Biochemist: A tyrosine stands out from a helix, beside a leucine, on our target, a muconolactone isomerase domain-containing protein from Pseudomonadota.
The target sequence is: MKVFAIASPTASLTPQAIESHMPAEVHDTVRMYLSGKVDQFWFQEKAGPIFLMDVPSLEDAKATLDALPLVADGLMSYELRPVVPLMPLARLIPAK
The starting antibody Fv is: VH: EVQLVESGGGLVQPGGSLRLSCAASGFHLRNIKLHWVRQAPGKGLEWVGLIAPQSSLTIYDPKFQDRATISADNSKNTAYLQMNSLRAEDTAVYYCARLSVTSNGYWGQGTLVTVSS VL: DIQMTQSPSSLSASVGDRVTITCRASRDVRNNLNWYQQKPGKAPKVLIYYASHLREGVPSRFSGSGSGTDYTLTISSLQPEDFATYYCLQLEDVPFTFGQGTKVEIK

Here is the predicted structure of the unmutated complex.
Amino acid sequence: MKVFAIASPTASLTPQAIESHMPAEVHDTVRMYLSGKVDQFWFQEKAGPIFLMDVPSLEDAKATLDALPLVADGLMSYELRPVVPLMPLARLIPAK
Amino acid sequence: EVQLVESGGGLVQPGGSLRLSCAASGFHLRNIKLHWVRQAPGKGLEWVGLIAPQSSLTIYDPKFQDRATISADNSKNTAYLQMNSLRAEDTAVYYCARLSVTSNGYWGQGTLVTVSS
Amino acid sequence: DIQMTQSPSSLSASVGDRVTITCRASRDVRNNLNWYQQKPGKAPKVLIYYASHLREGVPSRFSGSGSGTDYTLTISSLQPEDFATYYCLQLEDVPFTFGQGTKVEIK
Repeated sequence: MKVFAIASPTASLTPQAIESHMPAEVHDTVRMYLSGKVDQFWFQEKAGPIFLMDVPSLEDAKATLDALPLVADGLMSYELRPVVPLMPLARLIPAK
Repeated sequence: EVQLVESGGGLVQPGGSLRLSCAASGFHLRNIKLHWVRQAPGKGLEWVGLIAPQSSLTIYDPKFQDRATISADNSKNTAYLQMNSLRAEDTAVYYCARLSVTSNGYWGQGTLVTVSS
Repeated sequence: DIQMTQSPSSLSASVGDRVTITCRASRDVRNNLNWYQQKPGKAPKVLIYYASHLREGVPSRFSGSGSGTDYTLTISSLQPEDFATYYCLQLEDVPFTFGQGTKVEIK
């Protein structure tokens, strides 16, 4: 299934916490990407990553994200939005 | 239907080069990591490298790093493997594949490269 | 580099037998491990992904288990069509590495 994972920093996130976690966070993010759990990624200015995940379930998505250093230390959270392909645009064209 | 189709195999002389193509259909290569894997006759599977087109990232097994180049043309939905300075031990079936720890992994049929005088 | 040690390298078994194939990684691969079946002259096909998830269309006699460094593929009741070579692949860290393979022969 396809799931958007949308990051939001928590009140506990500080510049020092970012700096200390960033090596491990980047490493684990690249591993998620290369292993196939993340198909695409973007960065929200001042809010963190958005991942398009490809996972068996929402539980797998959450377990994968919970292992990231920033989430594990309560510094970041992710909102999960499962998605499907948009319906064909032909439905926007009147049959008349 | 999702497909990966390799082409460009054949007979090559030692010291020569190969350039293999992997044409994708049913999905966009930009959205995945595409891997090259080879198998010498009677031997096991050997990972060569990957390309991640979104980030322009290529990664190789170190034993191929100095003579292999993986590239992609997103407008043709096709990936390529170039290998130079070929030797007899490079004789193998070459596969392109989506390797993933998700339900969306799949392989091409392979293309045979024979390195022989 | 993560080394994958697959055992046994070959085995012979009878139809109906329970078959167990193991992969041992030199470091924790955190369930980032797939199992593949390859029949002669064919491309590999995925049986199990993420250590234990059965690919759609794969018979339920196949199962994957394990964690950390030790992973197991089990065929609960071997069938004649299961004659093949089986490979594990770790996708934890580059370079990605396969086990050396297990050839399963039916007596």

Structural biologist: All structures and binding outcomes here are computed, not measured. That helix carries Tyr33, Leu34 and Ser35, followed by a loop with Lys37 and a strand with Asp39 and Phe41. Target residues have no prefix, H: and L: mark the antibody's heavy and light chains, and numbering is sequential along each.

Biochemist: What happens with arginine in place of H:Lys33 in CDR-H1, aspartate in place of L:Asn32 in CDR-L1 and tryptophan in place of L:Glu92 in CDR-L3?

Structural biologist: Predicted affinity increases, making this the best design so far. The arginine keeps the lysine's hydrogen bonds to the Tyr33 and Val38 backbone and adds a salt bridge to Asp39. The aspartate turns a hydrogen bond with Lys37 into a salt bridge. The tryptophan trades a salt bridge with Arg31 for packing and a backbone hydrogen bond. No single swap can take the credit.

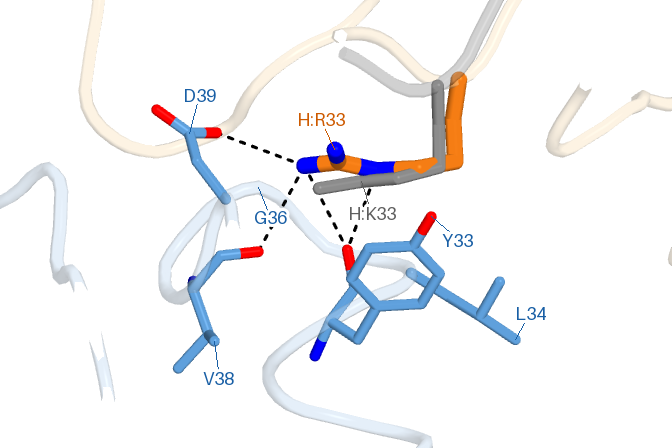
Arginine in place of H:Lys33 near Tyr33, Val38 and Asp39, with the old side chain gray, the new orange and target residues blue. Dashes in these pictures mark polar contacts in a single prediction; the description keeps to bonds found in a majority of the models.

Biochemist: And lysine in place of H:Ala52 in CDR-H2, phenylalanine in place of H:Ser100 in CDR-H3 and isoleucine in place of L:Leu91 in CDR-L3?

Structural biologist: That ranks worse. The lysine pairs with Asp39, but H:Arg33 loses that salt bridge, so the two may compete. The phenylalanine finds no stable partner, and the isoleucine, like the leucine, only grazes Ser35.

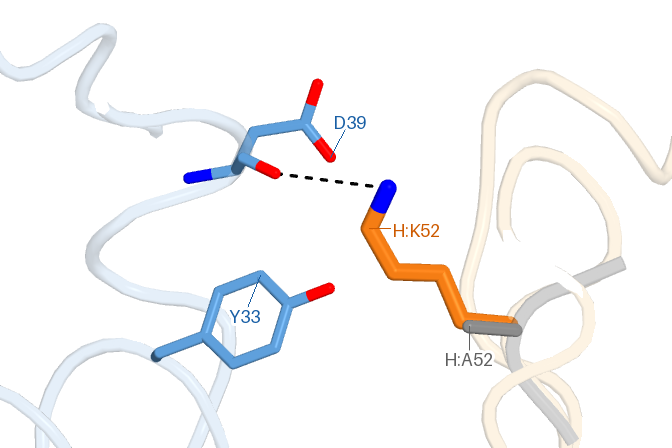
Lysine in place of H:Ala52 near Tyr33 and Asp39, with the old binder overlaid on the new pose.

Biochemist: What about valine in place of H:Ile59 in CDR-H2?

Structural biologist: It ranks better and joins the best design so far. Both side chains only brush Leu34, so the contacts don't explain the gain.

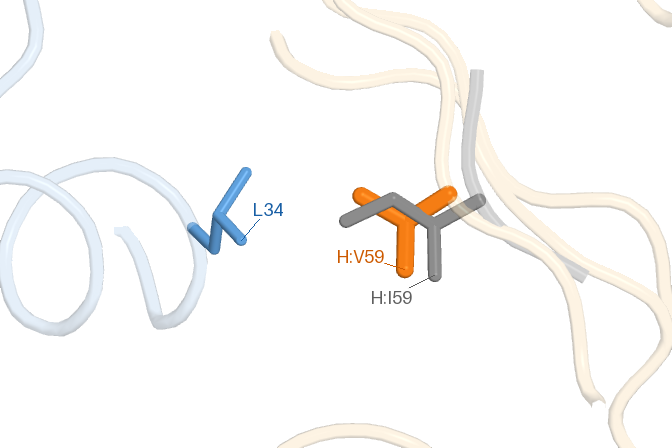
Valine in place of H:Ile59 near Leu34.

Biochemist: Suppose we put serine in place of H:Thr102 in CDR-H3, glutamate in place of L:Asp32 and methionine in place of framework L:Tyr49?

Structural biologist: Predicted affinity decreases sharply. Serine gives up the threonine's packing on Asp54, bonding to its backbone and touching Val55. Glutamate still pairs with Lys37, while methionine loses a faint contact with Pro56. These modest changes don't single out a cause.

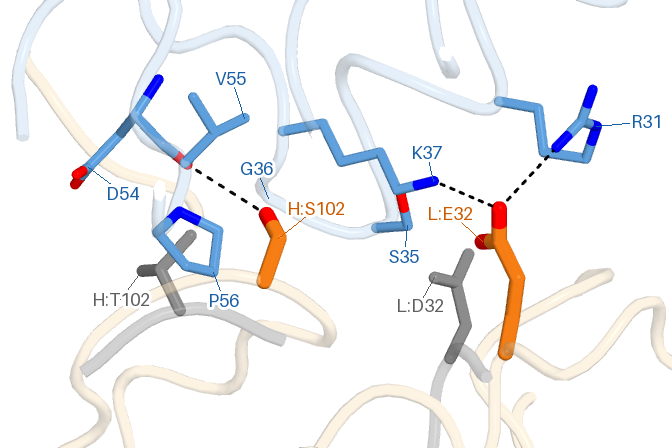
Serine in place of H:Thr102 and glutamate in place of L:Asp32 near Lys37, Asp54 and Val55.

Biochemist: How does tyrosine in place of H:Arg30, in CDR-H1, fare?

Structural biologist: It ranks about the same and isn't kept. Neither residue holds a contact with the target.

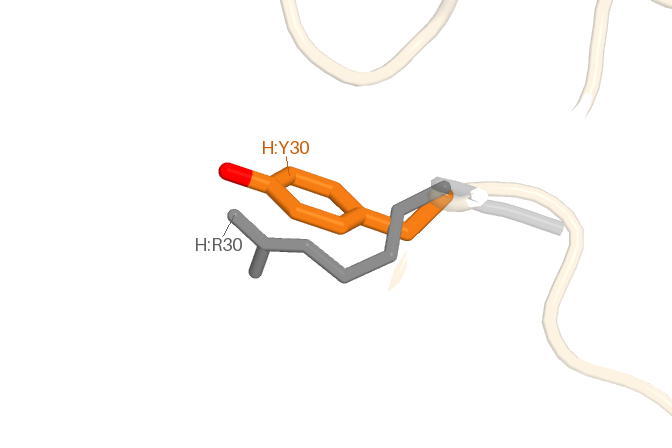
Tyrosine in place of H:Arg30, with no target residue close enough to draw.

Biochemist: And asparagine in place of L:Phe96 in CDR-L3?

Structural biologist: Predicted affinity decreases. The phenyl ring rests against Leu34, whereas the small polar amide makes no lasting contact, and L:Tyr50 also slips off Asp60. Losing hydrophobic cover for Leu34 is the likely cost.

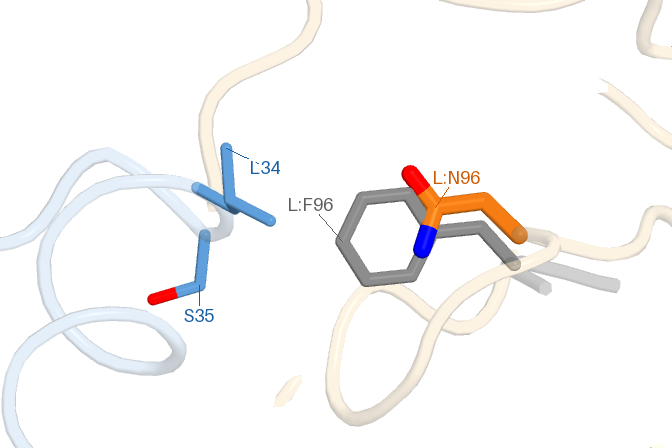
Asparagine in place of L:Phe96 near Leu34 and Ser35.

Biochemist: What does a trial with glutamate in place of L:Asp32 and histidine in place of L:Tyr50, in CDR-L2, give?

Structural biologist: The pair ranks worse. Glutamate keeps the Lys37 salt bridge and hydrogen-bonds to Ser35. Histidine bonds to Lys37 but abandons the tyrosine's packing on Pro56 and Asp60. The added polar contacts may not repay that loss, though the longer acid could also be responsible.

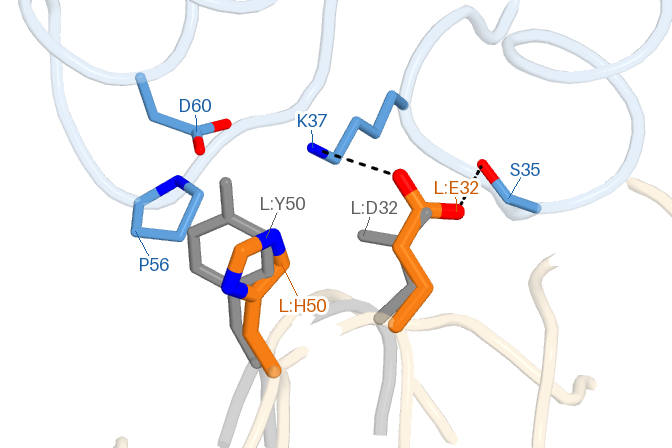
Histidine in place of L:Tyr50 and glutamate in place of L:Asp32 near Lys37, Pro56 and Asp60.

Biochemist: How about threonine in place of H:Leu50 in CDR-H2, with lysine in place of L:Phe96?

Structural biologist: Predicted affinity decreases steeply. Both original residues pack against Leu34, and both replacements hardly reach it. This probably strips its nonpolar surroundings from two sides and leaves an unpaired charge nearby.

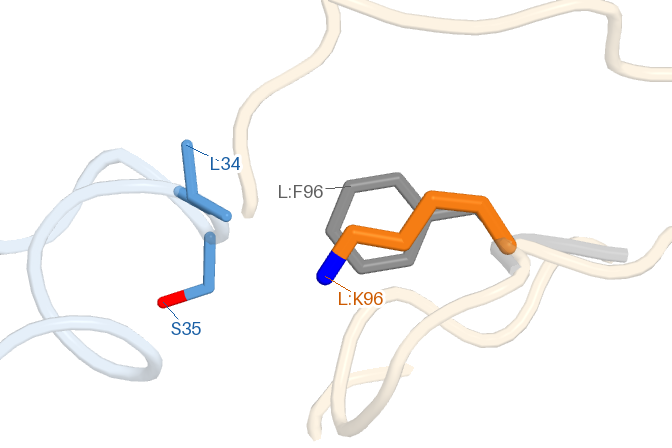
Lysine in place of L:Phe96 near Leu34 and Ser35.

Biochemist: And phenylalanine in place of L:Tyr49?

Structural biologist: Predicted affinity is essentially unchanged, so tyrosine stays. Either ring just skims Pro56, and the hydroxyl appears dispensable.

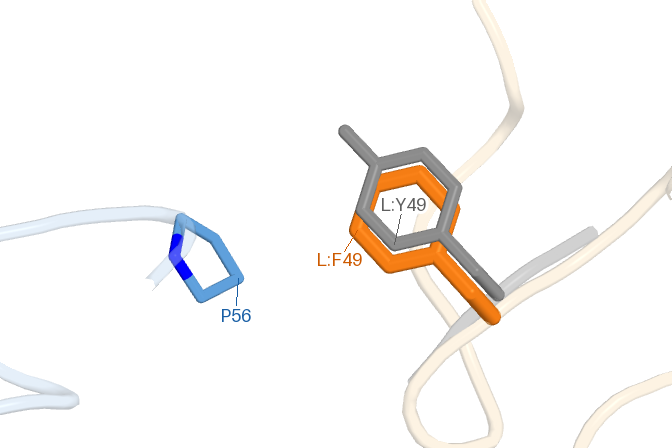
Phenylalanine in place of L:Tyr49 near Pro56.

Biochemist: What comes of aspartate in place of H:Asn31 in CDR-H1, glycine in place of H:Arg33 and tryptophan in place of L:Phe96?

Structural biologist: The design ranks far worse. Glycine forfeits the arginine's backbone hydrogen bonds, Tyr33 packing and Asp39 salt bridge. Aspartate loses the asparagine's slight contact with Asp39, whose charge may repel it. Tryptophan still covers Leu34, so I suspect the missing arginine, though this trial doesn't isolate it.

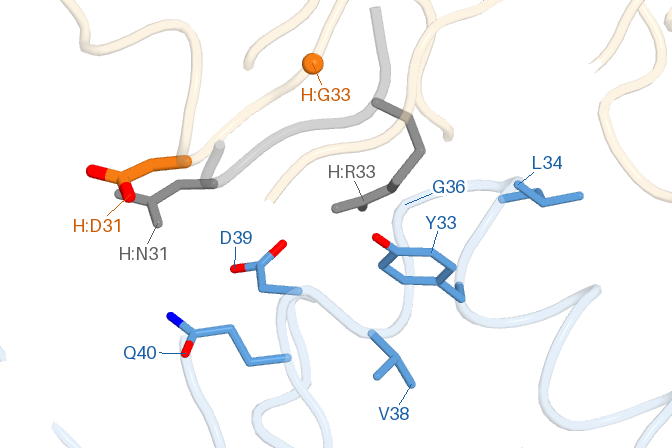
Glycine in place of H:Arg33 and aspartate in place of H:Asn31 near Tyr33, Val38 and Asp39.

Biochemist: Take leucine in place of H:Ser55 in CDR-H2, with threonine in place of H:Ser100. What happens?

Structural biologist: Predicted affinity increases, and both swaps enter the best design so far. Where serine scarcely meets Tyr33, leucine nestles against Val30, Tyr33 and Phe41, a hydrophobic patch suited to its branched side chain. H:Gln54 gains hydrogen bonds to Tyr33 and the Asp39 backbone, although H:Arg33 loses its salt bridge. Threonine, like serine, only grazes Ser35 and Gly36, so leucine is the likelier contributor.

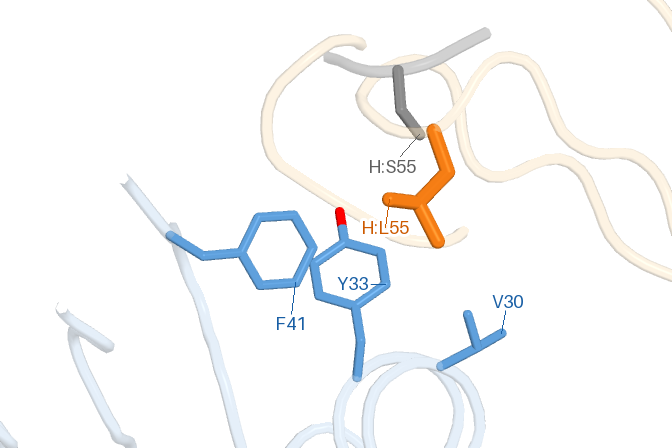
Leucine in place of H:Ser55 near Val30, Tyr33 and Phe41.

Biochemist: And leucine in place of H:Thr100, with alanine in place of L:Leu91?

Structural biologist: That ranks worse. The new leucine packs on Ser35, and alanine preserves position 91's backbone hydrogen bond to it. However, H:Val101 loses both its packing and its backbone bond to Ser35, perhaps displaced by its bulkier neighbor.

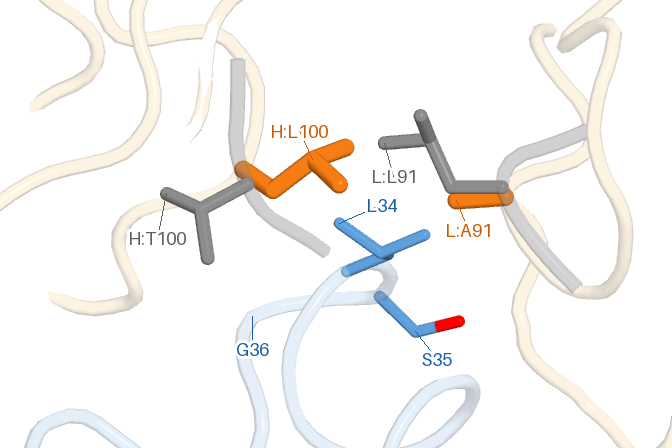
Leucine in place of H:Thr100 and alanine in place of L:Leu91 near Leu34, Ser35 and Gly36.

Biochemist: What about phenylalanine in place of H:Gln54 in CDR-H2 and tryptophan in place of L:Val94 in CDR-L3?

Structural biologist: The ranking holds roughly level, and neither is kept. Phenylalanine retains the packing on Tyr33 and Phe41 but cannot make the glutamine's hydrogen bonds. Tryptophan spreads over His27, Val30, Arg31 and Leu34, where valine merely brushes Leu34. Gains and losses may cancel.

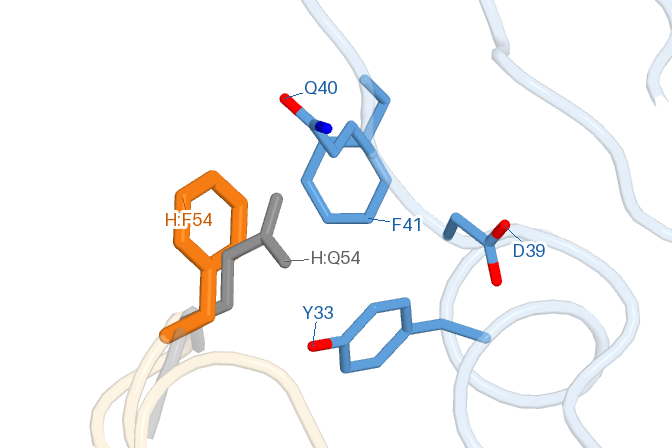
Phenylalanine in place of H:Gln54 near Tyr33, Asp39 and Phe41.

Biochemist: And tyrosine in place of H:Gln54, with serine in place of H:Val101 in CDR-H3?

Structural biologist: Predicted affinity stays about the same, so these are left out too. Tyrosine packs on Tyr33 and Phe41, exchanging the glutamine's hydrogen bonds for one to the Phe41 backbone. Serine keeps the backbone bond to Ser35 and adds another hydrogen bond there, but loses the valine's packing on Ser35 and Lys37.

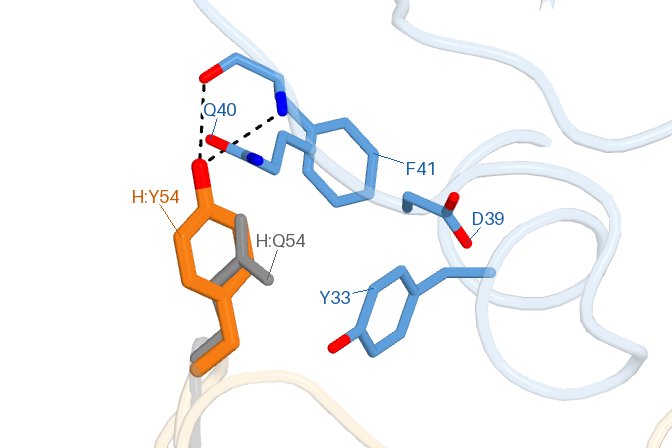
Tyrosine in place of H:Gln54 near Tyr33, Asp39 and Phe41.

Biochemist: How do histidine in place of H:Arg33, glycine in place of L:Asp32 and phenylalanine in place of L:Tyr50 do?

Structural biologist: Together they rank worse. Histidine still contacts Tyr33 and Leu34 but misses the arginine's bonds to the target backbone, and glycine removes the Lys37 salt bridge. Phenylalanine extends the tyrosine's packing to Lys37 and Val55, apparently without making up for those losses.

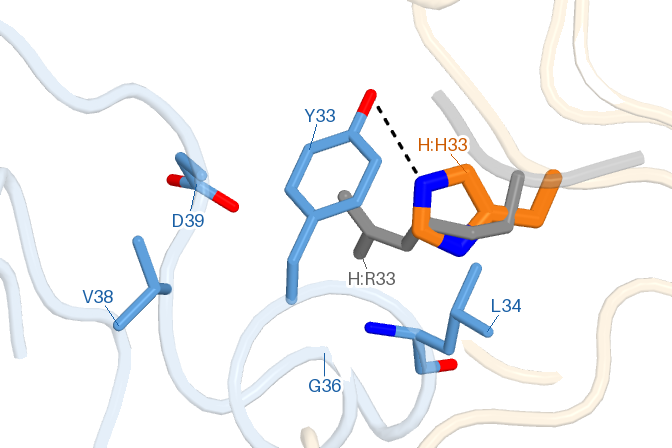
Histidine in place of H:Arg33 near Tyr33, Leu34 and Val38.

Biochemist: And phenylalanine in place of H:Ala52, with asparagine in place of H:Ser103 in CDR-H3?

Structural biologist: This ranks far worse, and the complex can't be modelled reliably. The alanine lies close to Tyr33 and Leu34, while the serine has no stable contact. A ring may not fit at position 52, but that is conjecture.

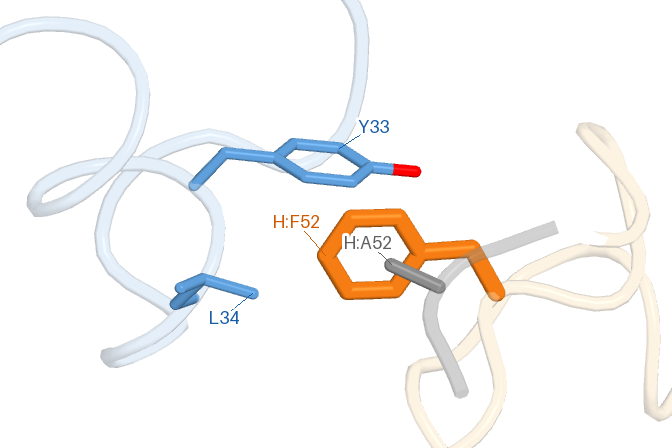
Phenylalanine in place of H:Ala52 near Tyr33 and Leu34.

Biochemist: Which design is best overall?

Structural biologist: The one carrying H:Arg33, H:Leu55, H:Val59, H:Thr100, L:Asp32 and L:Trp92. It ranks far better than the start, with a confidently predicted interface.
Its sequence is: VH: EVQLVESGGGLVQPGGSLRLSCAASGFHLRNIRLHWVRQAPGKGLEWVGLIAPQLSLTVYDPKFQDRATISADNSKNTAYLQMNSLRAEDTAVYYCARLTVTSNGYWGQGTLVTVSS VL: DIQMTQSPSSLSASVGDRVTITCRASRDVRNDLNWYQQKPGKAPKVLIYYASHLREGVPSRFSGSGSGTDYTLTISSLQPEDFATYYCLQLWDVPFTFGQGTKVEIK

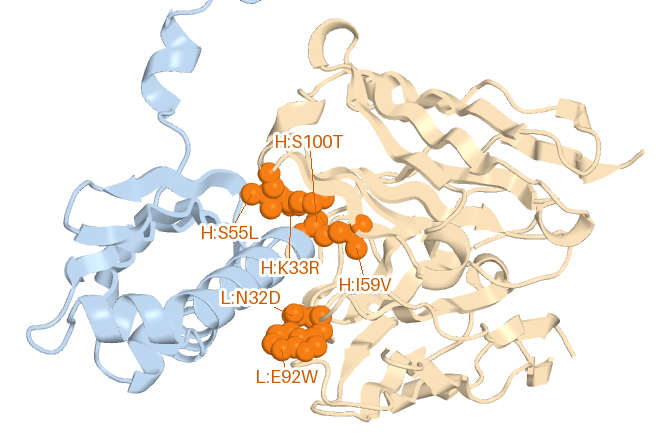
The final complex, with the target pale blue, the binder pale orange and side chains differing from the start as orange spheres.

Biochemist: So what does this target want from a binder?

Structural biologist: The predictions favor hydrophobic cover for the helix: H:Leu50, H:Leu57 and L:Phe96 around Leu34, H:Leu55 against Val30, Tyr33 and Phe41, and L:Trp92 on Arg31. They favor a long hydrogen-bond donor, H:Arg33, reaching the Tyr33 and Val38 backbone, a short acid, L:Asp32, facing Lys37, and an aromatic ring, L:Tyr50, over Pro56. H:Val101 holds Ser35 through its backbone, H:Thr102 packs by Asp54, and H:Gln54 seems to tolerate aromatic replacements.

They disfavor polar substitutes for the residues enclosing Leu34 and, less certainly because those swaps come in combinations, bulk at H:52 or H:100 and shorter side chains at H:33. Added contacts often bring no predicted gain when existing ones are lost.